The target is UPF0102 protein CME58_09620, from Gammaproteobacteria.

Target sequence: MRTVGQHWERCAEAYLSRQGLQSIARNFATRHGEIDLIMLDDHHIAFVEVRYRSASRFGDARLSVTAAKQRRVRRCAQSFLQTHPAWQSYPCRFDVIAYDAHRDVHEPLWLRAAFDTTTGMS

Starting antibody Fv, with heavy (HC) and light (LC) chains each numbered sequentially: VH: EVQLVESGGGLVQPGGSLKLSCAASGFTFSDYHMNWVRQAPGKGLEWVARIRNKDFDYDTYYADSVKDRFTISRDDSKNTAYLQMNNLKTEDTAVYYCARETGDGLFKIEYWGQGTLVTVSS VL: QTVVTQEPSLTVSPGGTVTLTCGSSTGARIKPNQVNWVQQKPGQAPRGLIGSLFIKASGTPARFSGSLLGGKAALTLSGVQPEDEAEYYCLLRQGFTAVFGGGTKLTVL

Co-folded model of the target and the binder:
């Protein structure tokens, strides 16, 4: 049986695949961070965070990803590119897929480029 | 040298069952997705089933023509993919090929086996 | 996309140039990461020629190239050789599944 988080990650992958994106990796992790989905969108790599509203409220899907989480995701994405040379020349972005149990679960909110690739880099 | 060797084909009556095997060598089997493709006598290729690698939790997908009758599986410790075929019909008569798909999101299917013949006849 | 369309047959002279196409019956635009080209010679197993539209498989001769042509995938053979006589299939990814076209029989005369 899948966990609730795994369920929504699979839903997001299915949704993005129907939009024409293809999976590069799922649940890519380092000791410093994790990325829910890594997807190829034509010539861009999308690092995707999947969110599900359970007991808390979201006013903005971008705001639901804390600055600390954003730093971990960026660090993890950098590690992915360093260990996958074939992808190093691709432009990248960070997306959020958000599910809300009080709305149609087949129609997630997809925020493309939801947070900056350069924030927190000196 | 990459090699894929199918086995388990034969003659079976309608309603019967058969299990095909695809033994792989010459590459790290657990990194790749695996596909079954069939070709009825004198006909074109038909994609049948796909099983993803460990990083994608061995997720499976089927053509509509075989859904609920066929089950693709794999055993990475034996470098082998399988196709369990149940409730066989005469239209399932074909040469069955296994084919290796890259696990990197670039959708490349380069290496194929030589095929195994399945004949479903009364 | 439920049907993938290819020319049923084409003829080319040795040394000539031929282009095979592959598209959806609905006219939907083909994306590079959705496409594989597969060659099958008479009496033989298939082999992959080109994946992700542009990436040649090991052993694919330089005379084979992949491209997009008017929203369709295209396979071009420049300087065709007699051994290129074969059936050519395109395979299109659709979500998590895939569909083969009907194949193009290439005759070299």
């Amino acid at each position: 049986m899948r966990t609730v988080g795994q369920h929504w990650e699979r839903c997001a992958e299915a949704y993005l695949s129907r939009q024409g994106l293809q999976s590069i990796a799922r649940n890519f992790a380092t000791r410093h961070g994790e990325i829910d989905l890594i997807m190829l969108d034509d010539h861009h790599i999308a690092f995707v965070e999947v969110r599900y509203r359970s007991a808390s409220r979201f006013g903005d899907a971008r705001l639901s990803v804390t600055a600390a989480k954003q730093r971990r995701v960026r660090r993890c994405a950098q590690s992915f590119l360093q260990t996958h040379p074939a992808w190093q020349s691709y432009p990248c972005r960070f997306d959020v897929i958000a599910y809300d149990a009080h709305r149609d679960v087949h129609e997630p909110l997809w925020l493309r480029a939801a947070f900056d690739t350069t924030t927190g880099m000196s | 040298e990459v090699q894929l060797v199918e086995s388990g084909g034969g003659l079976v009556q309608p309603g019967g069952s058969l299990k095909l095997s695809c033994a792989a060598s010459g590459f790290t089997f657990s990194d790749y997705h695996m596909n079954w493709v069939r070709q009825a006598p004198g006909k074109g290729l038909e994609w049948v089933a796909r099983i993803r690698n460990k990083d994608f939790d061995y997720d499976t997908y089927y053509a509509d023509s075989v859904k609920d009758r066929f089950t693709i599986s794999r055993d990475d410790s034996k470098n082998t993919a399988y196709l369990q075929m149940n409730n066989l019909k005469t239209e399932d008569t074909a040469v069955y090929y296994c084919a290796r798909e890259t696990g990197d999101g670039l959708f490349k299917i380069e290496y194929w086996g030589q095929g195994t013949l399945v004949t479903v006849s009364s | 996309q439920t049907v993938v369309t290819q020319e049923p047959s084409l003829t080319v002279s040795p040394g000539g140039t031929v282009t095979l196409t592959c598209g959806s019956s609905t006219g939907a635009r083909i994306k590079p990461n959705q496409v594989n080209w597969v060659q099958q010679k008479p009496g033989q197993a298939p082999r992959g020629l080109i994946g992700s539209l542009f990436i040649k498989a090991s052993g694919t001769p330089a005379r084979f190239s992949g491209s997009l042509l008017g929203g369709k995938a295209a396979l071009t053979l420049s300087g065709v050789q007699p051994e290129d006589e074969a059936e050519y299939y395109c395979l299109l990814r659709q979500g998590f599944t895939a569909v083969f076209g009907g194949g193009t029989k290439l005759t070299v005369l």

All structures and shifts in binding here are predictions, not measurements.

Q: Which direction does predicted binding move with HC G105L?

A: Sharply downward. This CDR-H3 glycine grazes target Q22, S23, I24 and L40, and the leucine version cannot be placed reliably. There may be too little room for a large side chain.

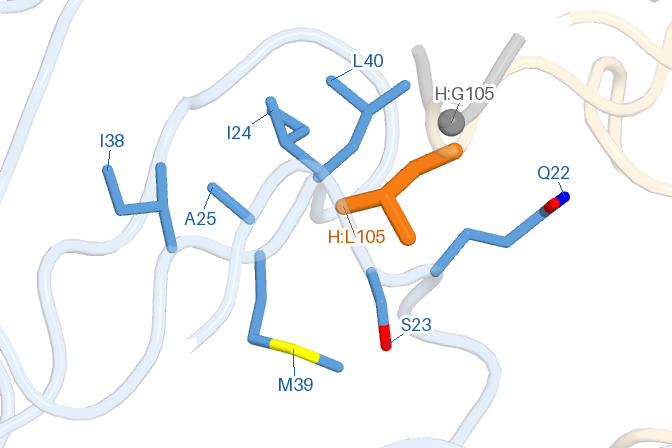
HC G105L is overlaid on the earlier pose (old side chain gray, new orange, target blue) near target Q22, S23, I24 and L40. These views use one predicted model apiece and draw its polar contacts as dashes; the discussion ignores those that don't recur across predictions.

Q: If we swap in HC R52W + LC F96L, is the binder predicted to hold on any differently?

A: Yes, it loses much of its hold. In CDR-H2, R52 makes a salt bridge with target E13 and a hydrogen bond to target S23, while CDR-L3 F96 rests against target E13, A14 and S17. No dependable pose remains. Losing the charge pair could explain this, but neither change is isolated.

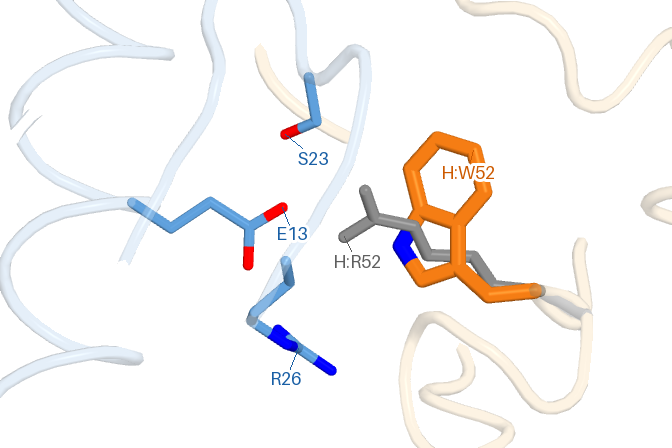
HC R52W is overlaid on the earlier pose beside target E13, S23 and R26.

Q: Is HC D59G expected to enhance or reduce affinity?

A: It is expected to reduce it greatly. This CDR-H2 aspartate forms salt bridges with target R10 and R26. Glycine offers those arginines no countercharge, which probably explains why the complex becomes uncertain.

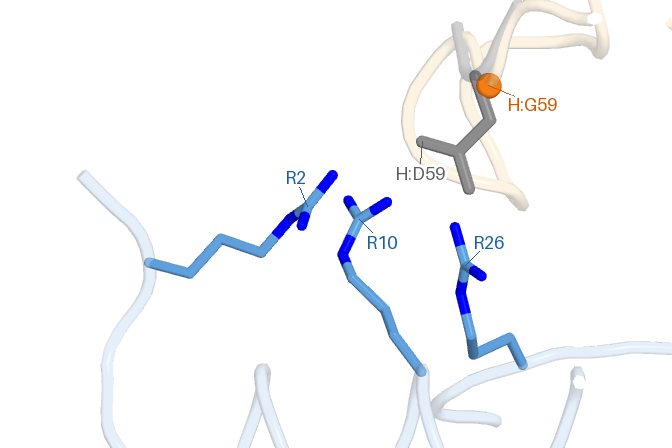
HC D59G is overlaid on the earlier pose beside target R2, R10 and R26.

Q: Does HC G105T + LC Q34L sacrifice predicted binding strength?

A: No, strength improves, and this design becomes the incumbent, the best so far. In CDR-L1, Q34 only brushes target Q22, whereas leucine packs against target G20 and Q22. HC T105 trades glycine's light contacts for a faint one with target W87.

Nearby, LC N33 gains a hydrogen bond to the target G20 backbone and packing on target D42, and LC L53 meets target H43. Target Q22 loses its packing with LC N33 and its hydrogen bond from LC R93. Closer light-chain packing may account for the gain, though the changes come together.

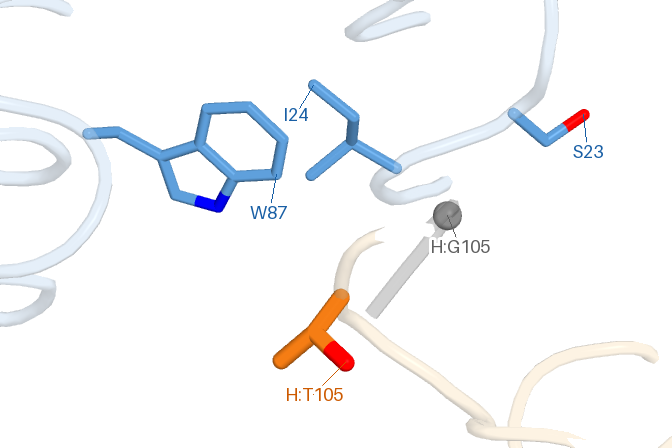
HC G105T is shown with target S23, I24 and W87.

Q: What is the expected affinity change for LC I55F?

A: A large decrease. This CDR-L2 isoleucine only skims target Y90, yet phenylalanine leaves no trustworthy pose. So faint a contact does not explain the loss, although a rigid ring may be hard to accommodate.

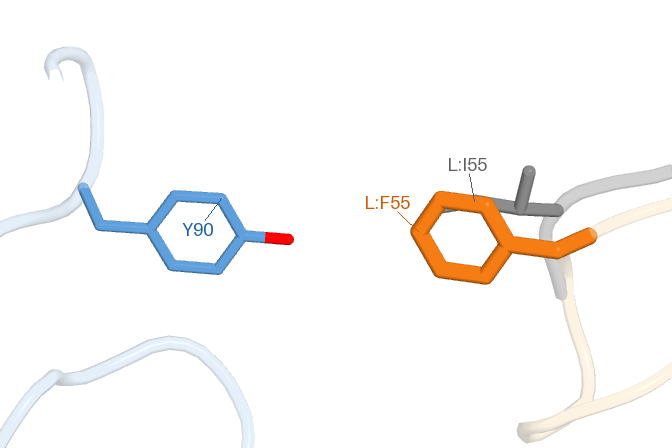
LC I55F is shown with target Y90.

Q: Does LC L34Q + LC F96L retain, exceed or fall short of the incumbent's predicted binding?

A: It falls far short. Two packing sites are altered at once, LC 34 against target G20 and Q22, and LC 96 against the target helix at E13, A14 and S17. The resulting structure is uncertain, and this design alone cannot divide the blame.

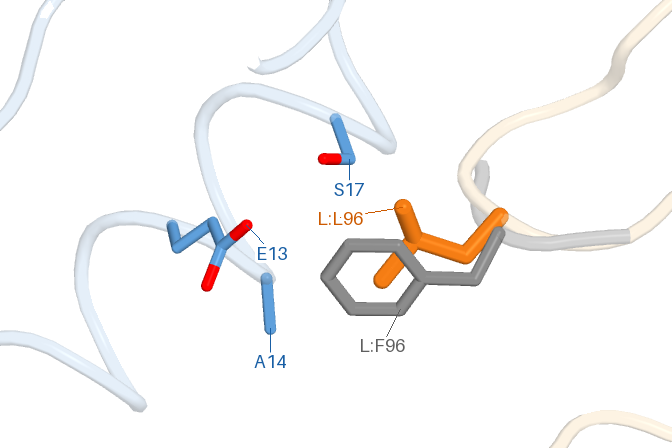
LC F96L is overlaid on the earlier pose beside target E13, A14 and S17.

Q: Which direction does predicted binding move with LC L34Q alone?

A: Steeply downward, again without a reliable pose. Polar glutamine apparently cannot replace leucine's nonpolar packing on target G20 and Q22. This design is simply the start plus HC G105T, so the earlier gain appears to depend on LC L34.

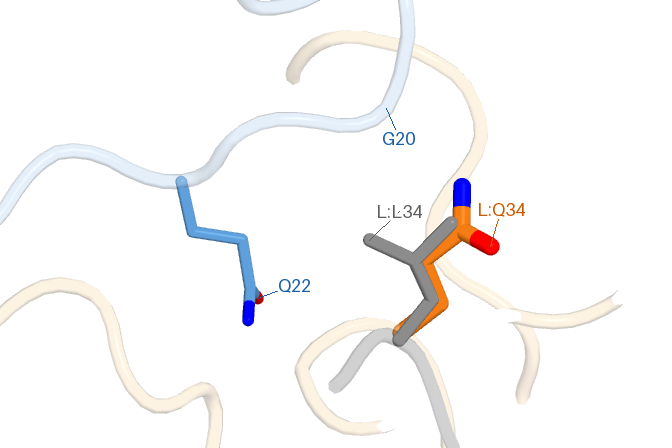
LC L34Q is overlaid on the earlier pose beside target G20 and Q22.

Q: If we swap in LC F96Y, does the modelled hold on the target differ?

A: Yes, it is far weaker. Phenylalanine lies against target E13, A14 and S17, and adding a hydroxyl leaves the binder with no convincing placement. That polar group may crowd the helix or be buried without a partner.

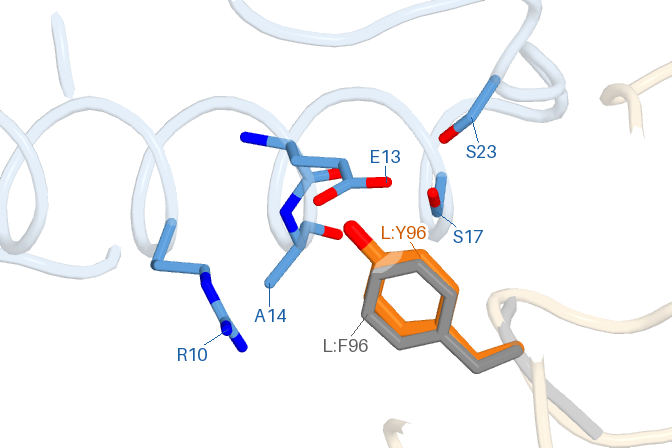
LC F96Y is overlaid on the earlier pose beside target R10, E13, A14, S17 and S23.

Q: Is HC T105G + LC F96L expected to enhance or reduce affinity?

A: It is expected to enhance it, and both changes carry forward. Glycine exchanges a glancing contact with target W87 for its original light ones. LC L96 keeps packing on target A14 and S17 but gives up E13, which now lies near the like-charged HC D59. These contacts do not clearly explain the gain, and neither change can be credited alone.

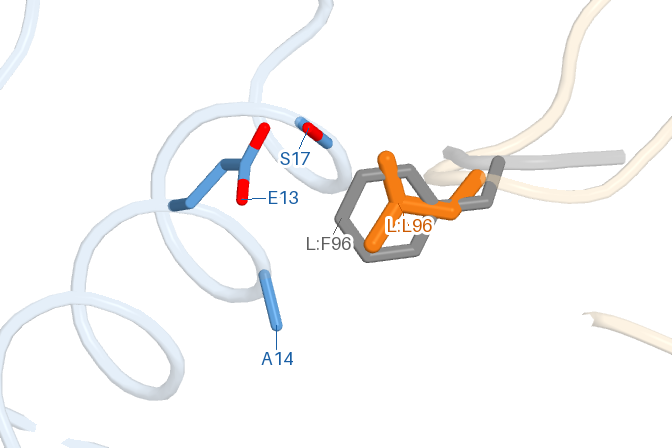
LC F96L is shown with target E13, A14 and S17.

Q: Does HC R52G + LC L34I sacrifice predicted binding strength?

A: Yes, a great deal. Glycine removes the salt bridge to target E13, and isoleucine, branching nearer the backbone, may fit target G20 and Q22 less well than leucine. With no credible pose, either or both could be responsible.

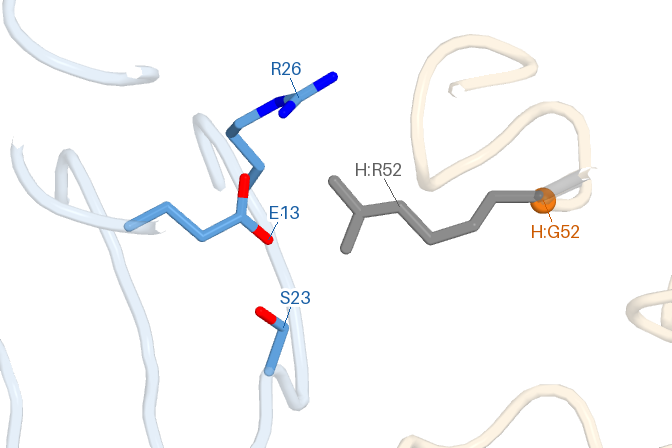
HC R52G is overlaid on the earlier pose beside target E13, S23 and R26.

Q: What is the expected affinity change for LC I55K?

A: An increase, making this the incumbent. LC I55 by now has no consistent target contact, while lysine just reaches target Y90, and HC R52 regains its hydrogen bond to target S23. A flexible, charged side chain may suit this edge of the interface, though the direct contact explains little.

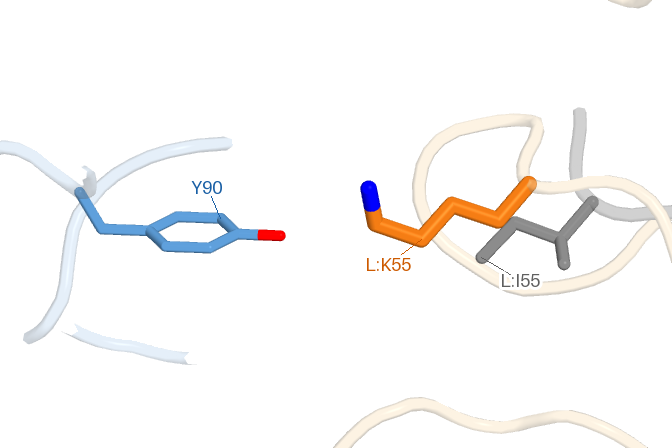
LC I55K is shown with target Y90.

Q: Does HC F107W + LC R93E retain, exceed or fall short of the incumbent's computed binding?

A: It falls short by a wide margin. Tryptophan in CDR-H3 packs against target Q22 as phenylalanine does, and glutamate in CDR-L3 turns a slight touch on that residue into a hydrogen bond. However, HC R52 loses its bond to target S23, and LC N33 its packing on target D42. The larger ring or reversed charge may disturb the wider fit.

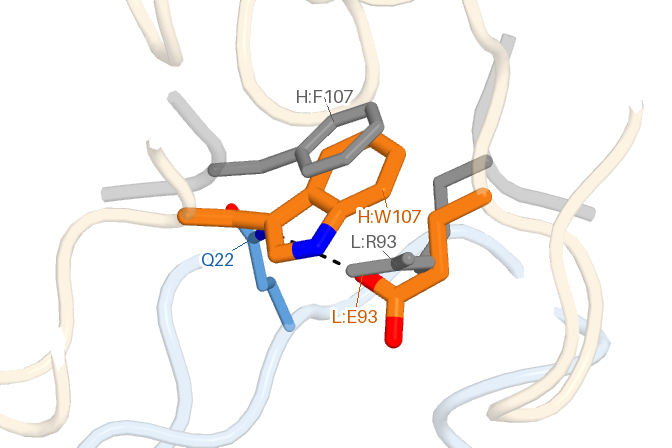
HC F107W + LC R93E is shown with target Q22.

Q: Which direction does predicted binding move with HC F56W + LC L53H?

A: Far downward. In CDR-H2, tryptophan keeps phenylalanine's contacts with target S23, A25 and R26 and adds E13 and I24. In CDR-L2, leucine's packing on target L40, H43 and Y90 dwindles to histidine grazing L40. The HC R52 bond to target S23 also goes. The lost nonpolar packing plausibly outweighs anything the bigger ring adds.

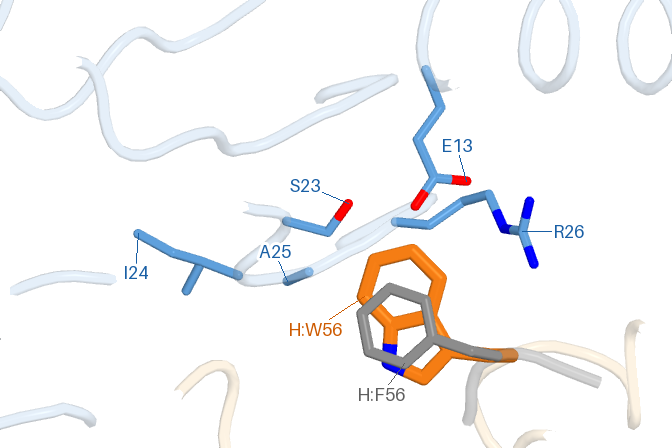
HC F56W is shown with target E13, S23, I24, A25 and R26.

Q: If we swap in LC G95M + LC L96F, is the binder predicted to hold on any differently?

A: Not really, so the incumbent stays. In CDR-L3, methionine packs against target A14, S17 and R18, where glycine only skims the last two, and phenylalanine reaches target E13 again. Covering more of this helix brings no evident net benefit.

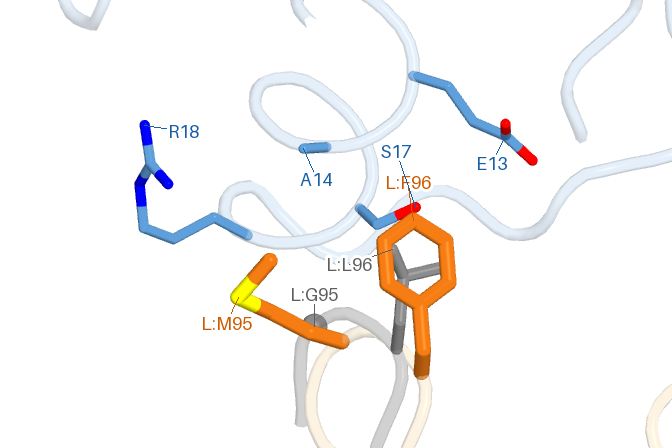
LC G95M + LC L96F is shown with target E13, A14, S17 and R18.

Q: Is LC L34Q + LC L53I expected to enhance or reduce affinity?

A: It is expected to reduce it severely. Glutamine replaces packing on target G20 and Q22 with a faint touch on G20, and isoleucine loses target L40, H43 and Y90. LC N33 shifts its packing from target D42 to Q22. Isoleucine is also nonpolar, so shape may matter at LC 53, but LC L34Q is already costly alone.

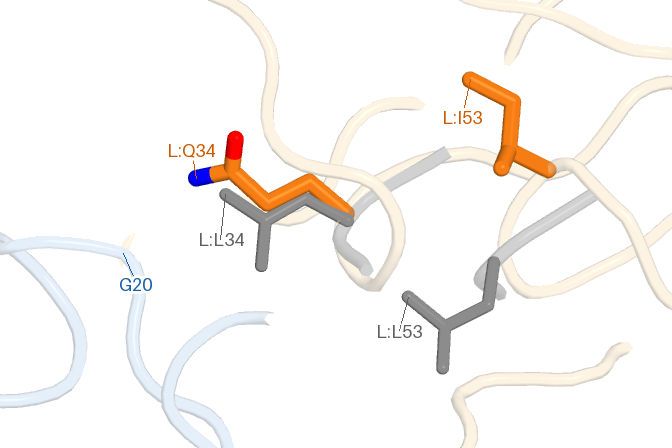
LC L34Q + LC L53I is shown near target G20, with the old binder overlaid on the new pose.

Q: Does HC G105K + LC S52T sacrifice predicted binding strength?

A: Yes, strength drops. Of glycine's light contacts, lysine keeps only target W87, while threonine in CDR-L2 brushes target Q22 and L40 just as serine does. Target Q22 loses its hydrogen bond with the LC N33 backbone and its packing with LC L34. Added bulk at either site may nudge CDR-L1 away.

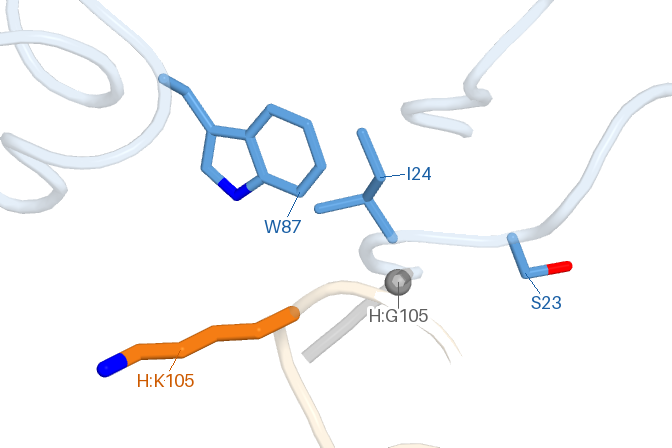
HC G105K is shown with target S23, I24 and W87.

The best design overall is the start with LC Q34L + LC I55K + LC F96L. Its predicted binding is far better than the start's, and its interface is modelled with confidence.

Final sequence: VH: EVQLVESGGGLVQPGGSLKLSCAASGFTFSDYHMNWVRQAPGKGLEWVARIRNKDFDYDTYYADSVKDRFTISRDDSKNTAYLQMNNLKTEDTAVYYCARETGDGLFKIEYWGQGTLVTVSS VL: QTVVTQEPSLTVSPGGTVTLTCGSSTGARIKPNLVNWVQQKPGQAPRGLIGSLFKKASGTPARFSGSLLGGKAALTLSGVQPEDEAEYYCLLRQGLTAVFGGGTKLTVL

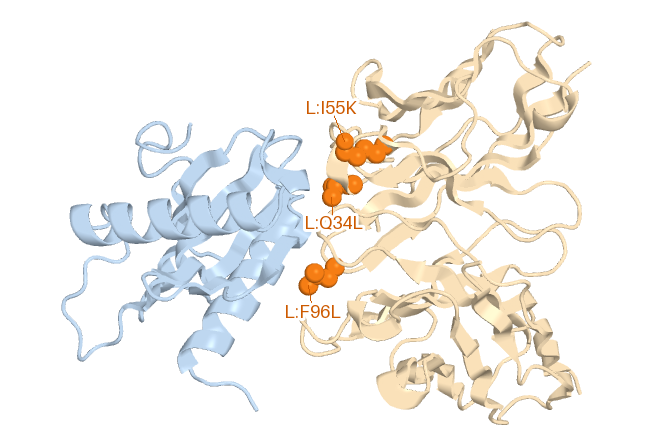
The final complex shows the target in pale blue, the binder in pale orange and side chains differing from the start as orange spheres.

The predictions favor complementary charges in CDR-H2: acidic HC D57 and D59 facing target R10 and R26, and basic HC R52 facing target E13. Nonpolar side chains accompany them, with HC F56 along target S23, A25 and R26, HC L106 on target W87 and HC F107 on target Q22.

On the light chain they favor leucine at LC 34 against target G20 and Q22 and, less certainly, at LC 53 against target L40, H43 and Y90. LC K31 pairs with target D41, LC P32 packs against target D42 and H43, and LC N33 hydrogen-bonds to the target backbone. LC 96 accepts leucine or phenylalanine, LC 55 does best with lysine, and HC 105 seems best kept small.

They disfavor stripping the CDR-H2 charges, long side chains at HC 105, glutamine at LC 34, phenylalanine at LC 55 and tyrosine at LC 96. Extra contact from a larger side chain does not by itself mean stronger predicted binding.